# Side-chain changes in a nanobody against a glutathione S-transferase family protein

The target is a glutathione S-transferase family protein from Gammaproteobacteria.

Target sequence: MIKVFGYPNTRSLRITWLLEELGLDYDYQLVDLAKAEHHSDWYRAINPNGKVPAINDGDLVMFESAAIASYLADKYGDNRMIPEVGTLERGLYEQWNRYAVCELEQPLWTIAKSKFALPKEHRVAQIQPTSVWEFQQALKVLSQGLGDNDYLVGNRFTVADILVAQTLQWGVVFKQTIEQPNLQAYRERMLARPAVARAMQREADALANQQQTES

Starting nanobody, numbered sequentially along the chain: QVQLVESGGGVVQPGRSLRLSCAASGFTSDILLMGWYRQAPGKQRELVASIYKLNGAINYADSVKGRFTISRDNSKNTMYLQMNSLKPEDTAVYYCARQVLLGEGPFLVYFYWGQGTQVTVSS

In silico complex, binder last:
Amino acid sequence: MIKVFGYPNTRSLRITWLLEELGLDYDYQLVDLAKAEHHSDWYRAINPNGKVPAINDGDLVMFESAAIASYLADKYGDNRMIPEVGTLERGLYEQWNRYAVCELEQPLWTIAKSKFALPKEHRVAQIQPTSVWEFQQALKVLSQGLGDNDYLVGNRFTVADILVAQTLQWGVVFKQTIEQPNLQAYRERMLARPAVARAMQREADALANQQQTES
Amino acid sequence: QVQLVESGGGVVQPGRSLRLSCAASGFTSDILLMGWYRQAPGKQRELVASIYKLNGAINYADSVKGRFTISRDNSKNTMYLQMNSLKPEDTAVYYCARQVLLGEGPFLVYFYWGQGTQVTVSS
């Protein structure tokens, strides 16, 4: 039984979305960020960085959402969500997998760090305009790479699309403009997939039940 | 001050219909989800129906699919649950809910709940 450690409206959606696309049973463990549970000893034993998502799969405990998504897709996806190792498409997949977290996400994460995610004495508000600019540059490259295609890799839906689409939504939540029409359409098309609604509901239910038992 | 107020509950015979309403006021935060949950005595609250702000997607619990319809009137800031073909198993307190973002950070999400309205389906 796969267990996902997550919290709604975070990168944990990358993993719950993938699990819903794969049709797998999984357990969802809420890590209540509002109560700083990600700083607890028990959670730090699972992910020393104190971030979500993390997973447990048998004897494996693992973090880093992009790595988790590749692992799950390789192990359980029968090559439907990730290209086969050693192929040219796998090379392009790895490019977009890393692009999502290294180029597209990082400006948004830097904005979060400068506003609330770091201790107050380590925040640098002056970085925010640079981060906004960097996100816009990353969007330009992404838009060019997507072109007129429906998906980033191999004319089919892969983990790369999950990582990128969730990150585009993160940009929208942070009130960033996505100017490129192909990216606007792509984001809408990816987030309209039925698995997204199921994944978001699974995470929402975990929080709703937690708040009920505490009130 | 945020507020969710349910109305439309009552006692009905099996096979009949009810329409629940939820009036919302005082919300300034971004809304992620609006929905109905229910709780029978001794059980956890469970999803009945939800609408995601992101794309308008609607989820229904399997037990109510084809019988219940969630809708909203944004001009009146009101959400509805049309409950048709009611069964004794639908007996519960029905809660209106909204999941919202609590300001900027760390982008915490929170459910606000109404007081609940009782629906009793019995002969």
């Amino acid at each position: 039984m796969i267990k996902v450690f997550g919290y709604p409206n975070t990168r944990s959606l990358r993993i719950t979305w993938l699990l819903e696309e794969l049709g797998l049973d999984y357990d969802y463990q809420l890590v209540d960020l509002a109560k700083a549970e990600h700083h607890s000893d028990w959670y730090r034993a699972i992910n020393p960085n104190g971030k979500v998502p993390a997973i447990n799969d048998g004897d494996l405990v693992m973090f880093e959402s992009a790595a988790i998504a590749s692992y799950l897709a390789d192990k359980y996806g029968d090559n439907r969500m990730i290209p086969e190792v050693g192929t040219l498409e796998r090379g392009l997949y790895e490019q977009w997998n890393r692009y999502a977290v290294c180029e597209l996400e990082q400006p948004l994460w830097t904005i979060a760090k400068s506003k609330f995610a770091l201790p107050k004495e380590h925040r640098v508000a002056q970085i925010q305009p640079t981060s906004v600019w960097e996100f816009q540059q990353a969007l330009k490259v992404l838009s060019q790479g997507l072109g007129d295609n429906d998906y980033l890799v191999g004319n089919r839906f892969t983990v790369a699309d999950i990582l990128v689409a969730q990150t585009l939504q993160w940009g929208v939540v942070f009130k960033q403009t996505i100017e490129q029409p192909n990216l606007q359409a792509y984001r809408e098309r990816m987030l309209a997939r039925p698995a997204v609604a199921r994944a978001m509901q699974r995470e929402a239910d975990a929080l709703a039940n937690q708040q009920q038992t505490e009130s | 001050q945020v507020q969710l107020v349910e109305s439309g509950g009552g006692v009905v015979q099996p096979g009949r219909s009810l329409r629940l309403s939820c009036a919302a006021s005082g919300f300034t935060s971004d809304i992620l989800l609006m929905g109905w949950y229910r709780q029978a005595p001794g059980k956890q609250r469970e999803l009945v129906a939800s609408i995601y702000k992101l794309n308008g997607a609607i989820n229904y619990a399997d037990s109510v699919k084809g019988r219940f319809t969630i809708s909203r009137d944004n001009s009146k800031n009101t959400m509805y649950l049309q409950m048709n073909s009611l069964k004794p198993e639908d007996t519960a307190v029905y809660y209106c809910a909204r999941q919202v973002l609590l300001g900027e950070g760390p982008f915490l999400v929170y459910f606000y709940w109404g007081q609940g309205t009782q629906v009793t389906v019995s002969s």

All structures and binding effects here are computed estimates, which only experiments could confirm.

## Trial 1: L33K and L108E

With L33K and L108E, predicted affinity decreases sharply relative to the template, the best design so far and here the starting nanobody. Binder Leu33 grazes target Gln201 and Ala204, while binder Leu108 rests against target Ala34. Charges may suit these leucine sites poorly, but the variant cannot be placed reliably, and neither change is isolated. Both are dropped.

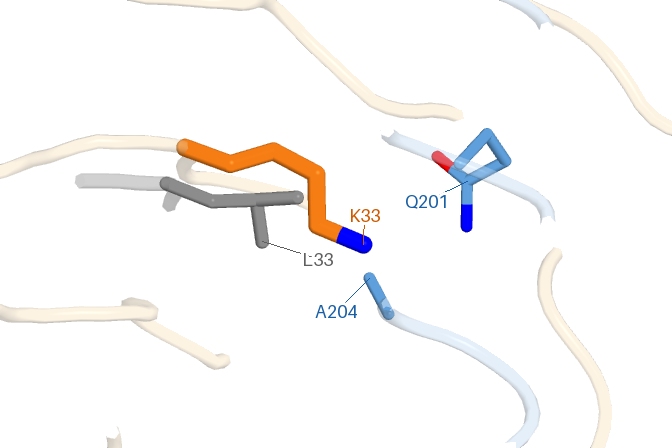
L33K near target Gln201 and Ala204, with the old side chain gray, the new one orange and target residues blue. Dashes in these pictures mark polar contacts in a single prediction; the text counts only contacts that most of the models share.

## Trial 2: S50T and L54Q

S50T with L54Q is strongly disfavored by the calculation. In the template's CDR2, Ser50 hydrogen-bonds to target Gln201, and Leu54 lies against target Gln169, Leu191 and Met200. Threonine might crowd the hydrogen bond, or glutamine might be too polar for a largely hydrophobic patch. No dependable complex emerges to distinguish these possibilities.

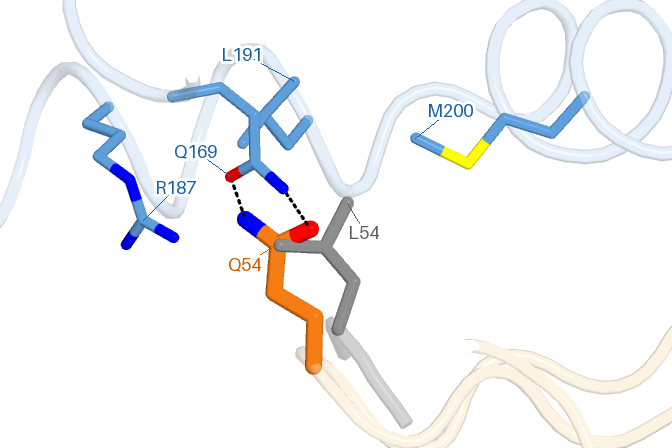
L54Q beside target Gln169, Arg187, Leu191 and Met200.

## Trial 3: S50H and F107V

The predicted effect of S50H and F107V is strongly negative. Histidine puts a ring where the binder's small serine meets target Gln201, while valine removes the CDR3 ring that contacts target Phe116. Crowding and lost aromatic contact are both plausible, although the variant's placement is uncertain.

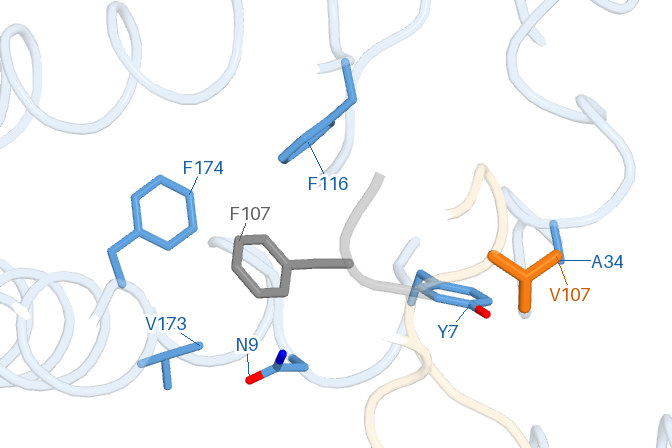
F107V laid onto the template's pose, among target residues including Phe116, Val173 and Phe174.

## Trial 4: L101R

L101R increases predicted affinity and enters the template. In CDR3, leucine only brushes target Asn9 and Val173, whereas arginine settles against Val173. Its longer reach probably helps, and the gain comes despite a lost salt bridge between binder Asp30 and target Lys175.

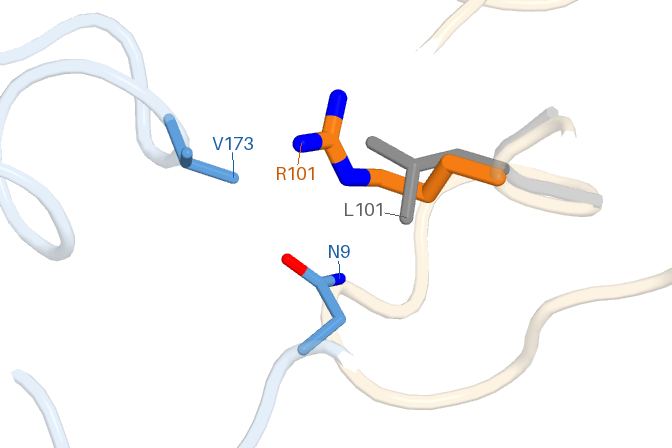
L101R beside target Asn9 and Val173.

## Trial 5: V109I

The calculation disfavors V109I, so valine stays. This CDR3 residue keeps its backbone hydrogen bond to target Tyr7 and its contacts with Tyr7, Asn9 and Leu207, but loses target Pro8. A larger side chain can thus make less contact, which suggests a site sensitive to shape.

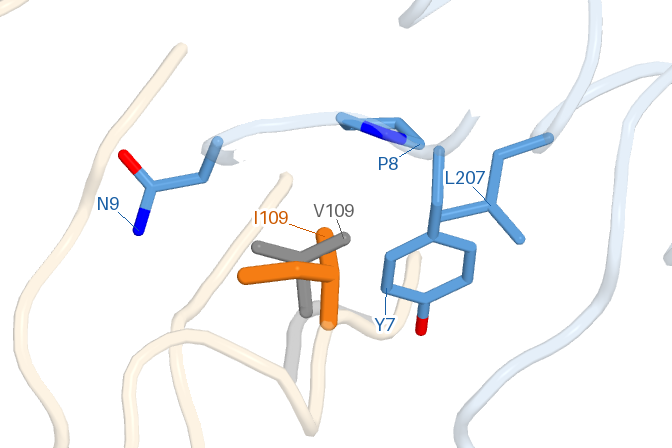
V109I among target Tyr7, Pro8, Asn9 and Leu207.

## Trial 6: Y52N and R101F

Y52N with R101F leaves predicted affinity about the same, and the template stands. Binder Tyr52 lies against target Met200 and Gln201 and hydrogen-bonds to their backbone; asparagine instead contacts Ala197 and Met200. Binder Phe101 preserves the contact with target Val173, while binder Pro106 loses its backbone hydrogen bond to target Asn9 and its contact with Phe174. The contacts do not explain why these losses cost so little.

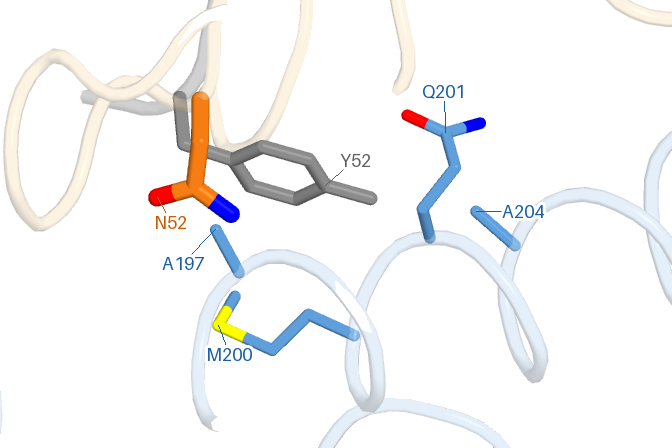
Y52N beside target Ala197, Met200, Gln201 and Ala204.

## Trial 7: L33H and R101W

Combining L33H and R101W greatly decreases predicted affinity. Histidine adds a polar ring near target Gln201 and Ala204, and tryptophan replaces a flexible chain with a broad, rigid one beside target Val173. Either could fit poorly, but without a reliable complex the cause stays open.

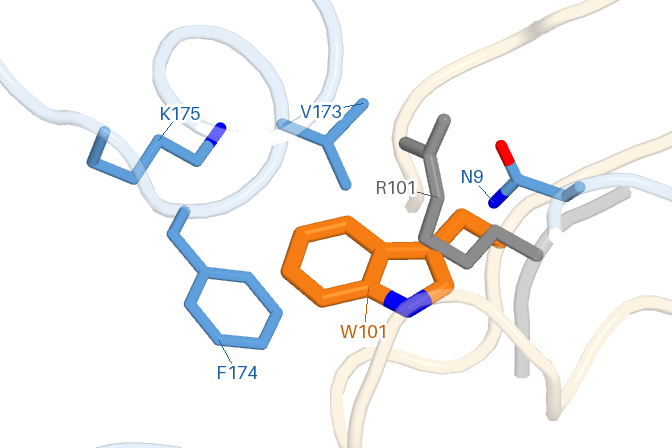
R101W near target Asn9, Val173, Phe174 and Lys175.

## Trial 8: S50F and F111H

S50F and F111H have a large negative predicted effect. The template's Phe111 covers Ala204, Leu207 and Ala208 on a target helix, a nonpolar surface probably less suited to histidine. Phenylalanine at binder position 50 cannot reproduce serine's hydrogen bond to target Gln201. Like the earlier Ser50 variants, this one has no trustworthy placement, though each carries a second change that could be responsible.

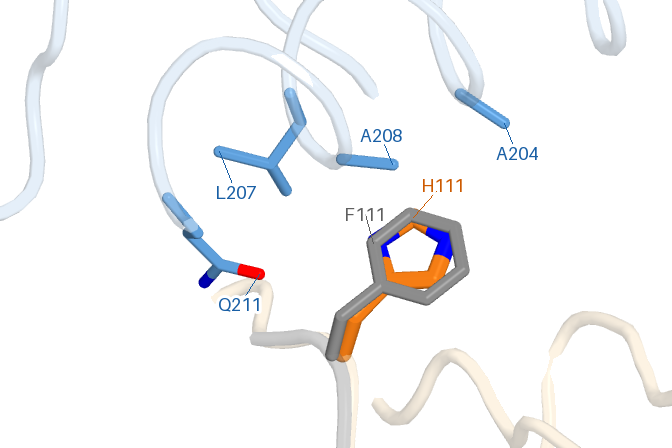
F111H beside target Ala204, Leu207, Ala208 and Gln211.

## Trial 9: R101N and F107Y

R101N paired with F107Y is disfavored. The binder's shorter Asn101 only skims target Asn9 and Val173, again suggesting that reach matters, while Tyr107 retains phenylalanine's contacts with target Leu33 and Phe116. Binder Tyr52 loses its hydrogen bonds to the target backbone. The salt bridge from binder Asp30 to target Lys175 returns, apparently without making up the difference.

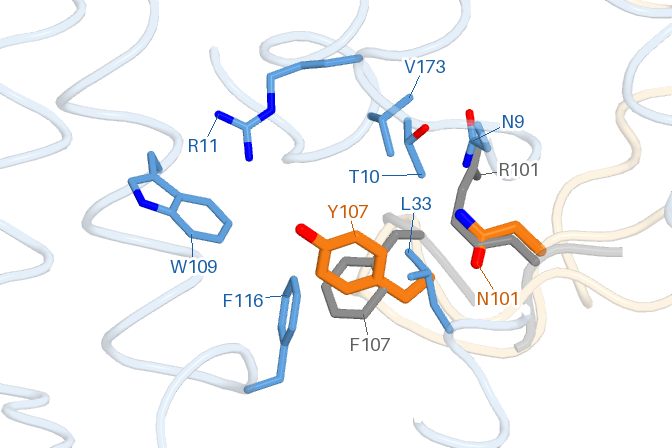
F107Y and R101N among target residues including Asn9, Leu33, Phe116 and Val173.

## Trial 10: N59L and Y110K

With N59L and Y110K, predicted affinity increases greatly, and both join the template. In CDR2, Leu59 gives up asparagine's hydrogen bond to the backbone of target Ala197 but lies against both Ala197 and Gln201. In CDR3, Lys110 only grazes target Leu207 and Gln211, where tyrosine rested on Gln211.

Elsewhere, binder Arg101 gains a hydrogen bond to target Asn9, and binder Tyr52 loses one to the backbone of target Met200. Broader nonpolar contact at position 59 and the new arginine bond may both contribute, but neither change can be credited alone.

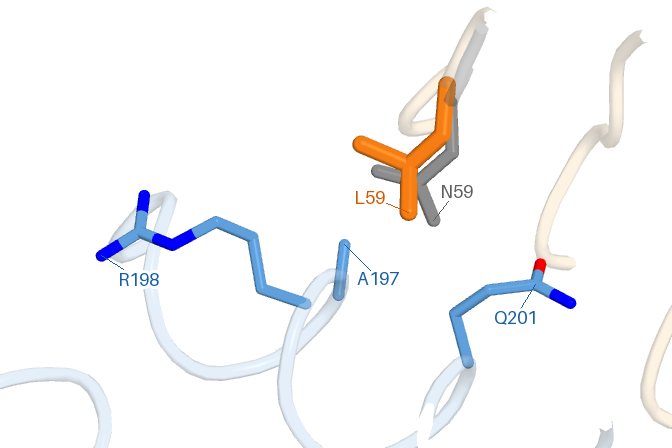
N59L beside target Ala197, Arg198 and Gln201.

## Trial 11: N55V and L108T

The calculation strongly disfavors N55V with L108T. Binder Val55 touches target Leu191 and Ala192 but cannot make asparagine's hydrogen bond to the Leu191 backbone. Binder Thr108 finds no lasting partner, whereas leucine spans target Tyr7, Leu33 and Ala34. Binder Leu32 and Pro106 also lose interactions with target Asn9. These losses appear to outweigh gains such as a salt bridge from binder Glu104 to target Lys115.

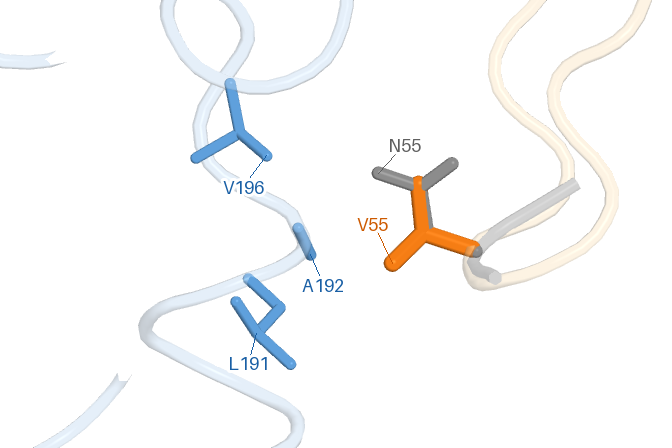
N55V near target Leu191, Ala192 and Val196.

## Trial 12: R101K

R101K decreases predicted affinity, so the template keeps arginine. Lysine preserves the positive charge and the contact with target Val173, but loses the hydrogen bond to target Asn9. Arginine's branched guanidinium group probably offers a bonding geometry that charge alone cannot replace.

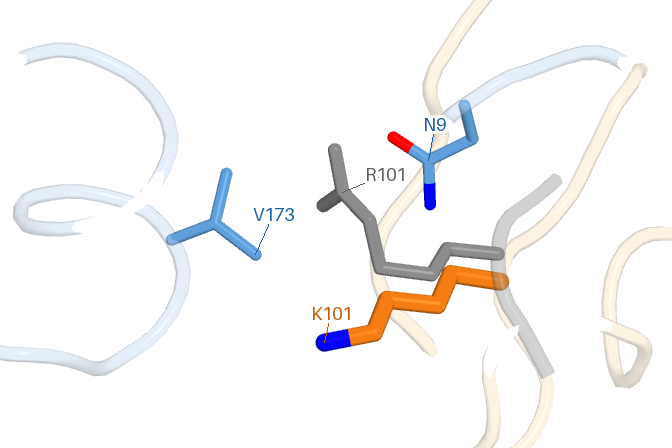
R101K beside target Asn9 and Val173.

## Trial 13: L54H

The predicted effect of L54H is negative. Leucine contacts target Gln169, Leu191 and Met200, while histidine retains only Leu191, and neighboring binder Asn55 loses its hydrogen bond to that residue's backbone. An aliphatic side chain seems to seat this part of CDR2 better than a polar one, consistent with the variant containing L54Q.

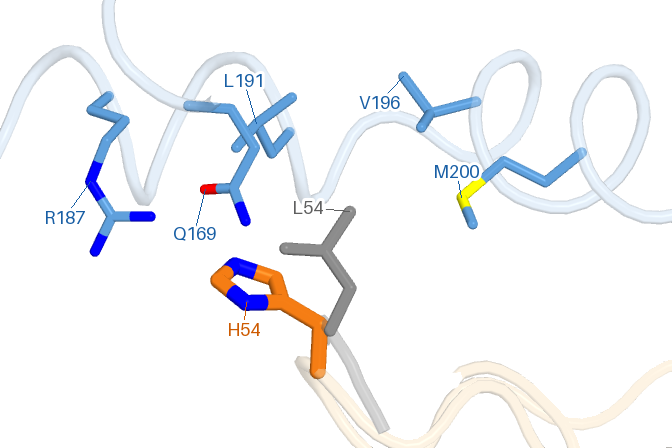
L54H among target Gln169, Arg187, Leu191, Val196 and Met200.

## Trial 14: F107M and F111W

Predicted affinity decreases with F107M and F111W. In the current template, Phe107 nestles against target Trp109, Ala112 and Trp170; methionine lies against target Leu33 and Ala34 instead. Binder Trp111 keeps the nonpolar helix contacts but loses the backbone hydrogen bond to target Gln211. Binder Arg101 and Pro106 also lose their hydrogen bonds to target Asn9, suggesting a wider shift of CDR3.

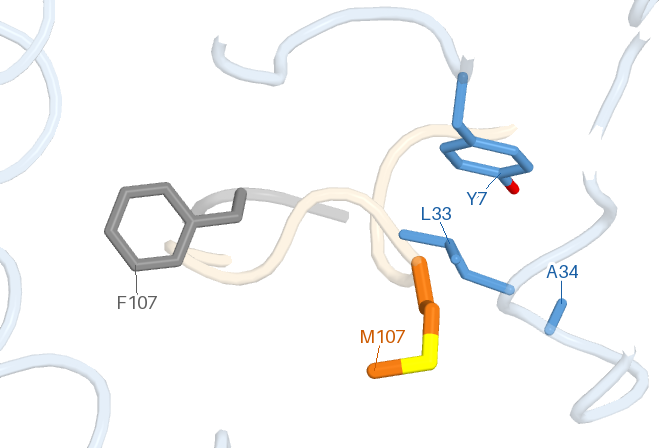
F107M near target Tyr7, Leu33 and Ala34, with the old binder laid onto the new pose.

## Trial 15: M34I and G105D

M34I with G105D is favored by the calculation, and the pair is carried forward. Binder position 34, in CDR1, has no persistent target contact before or after. In CDR3, Asp105 rests against target Phe116, which glycine scarcely reaches. The added side chain may supply contact or restrain the loop, though Ile34 could also help from within the nanobody.

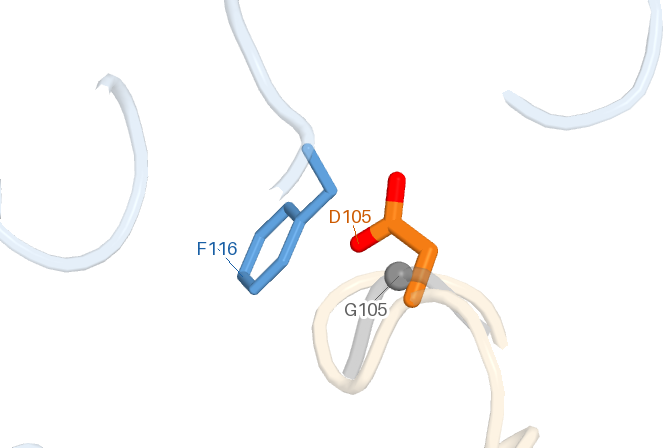
G105D beside target Phe116.

## Trial 16: V109I

On the updated template, V109I again has a negative predicted effect. Isoleucine loses target Pro8, and this time the backbone hydrogen bond to target Tyr7 as well. Binder Phe107 parts from target Trp109, and binder Leu108 from target Tyr7 and Ala34, so the extra bulk seems to displace its neighbors.

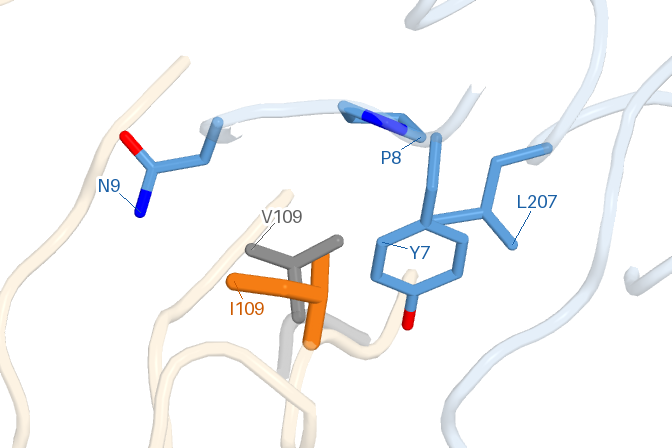
V109I beside target Tyr7, Pro8, Asn9 and Leu207.

## The design with M34I, N59L, L101R, G105D and Y110K

The best design overall carries these five changes. Its predicted affinity is far higher than the starting nanobody's, and its interface is modelled with confidence.

Final sequence: QVQLVESGGGVVQPGRSLRLSCAASGFTSDILLIGWYRQAPGKQRELVASIYKLNGAILYADSVKGRFTISRDNSKNTMYLQMNSLKPEDTAVYYCARQVRLGEDPFLVKFYWGQGTQVTVSS

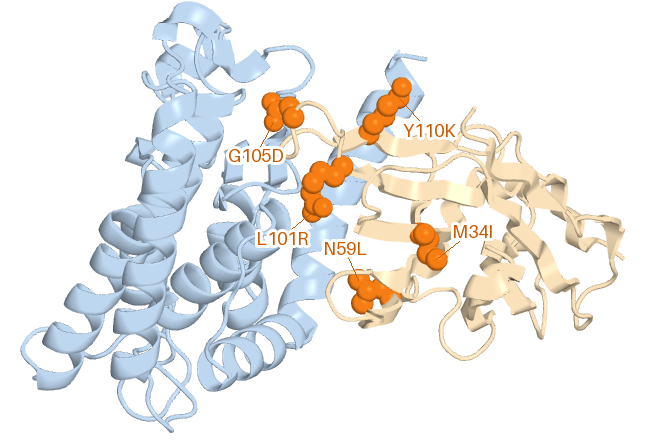
The final complex, with the target pale blue, the binder pale orange and side chains that differ from the start as orange spheres.

## What this target wants from a binder

The predictions favor a CDR3 fitted closely around target Tyr7 to Asn9. That means arginine at binder position 101 to reach target Asn9 and Val173, phenylalanine at 107 among the target's aromatic residues, leucine at 108 and compact valine at 109. Binder Phe111 covers the nonpolar helix face around target Leu207.

In CDR2, they favor small, polar Ser50 facing target Gln201, aliphatic Leu54 against target Leu191 and Met200, and Asn55 bonding to the target backbone. Binder Leu59 with Lys110, and Ile34 with Asp105, are supported only as pairs.

The calculations argue against extra bulk at binder position 109, histidine at 54 and lysine in place of Arg101. Paired changes also caution, less specifically, against enlarging Ser50, replacing either Phe107 or Phe111, or making Leu33 or Leu108 polar. Even a conservative change can lower predicted affinity when it disturbs shape or hydrogen bonding.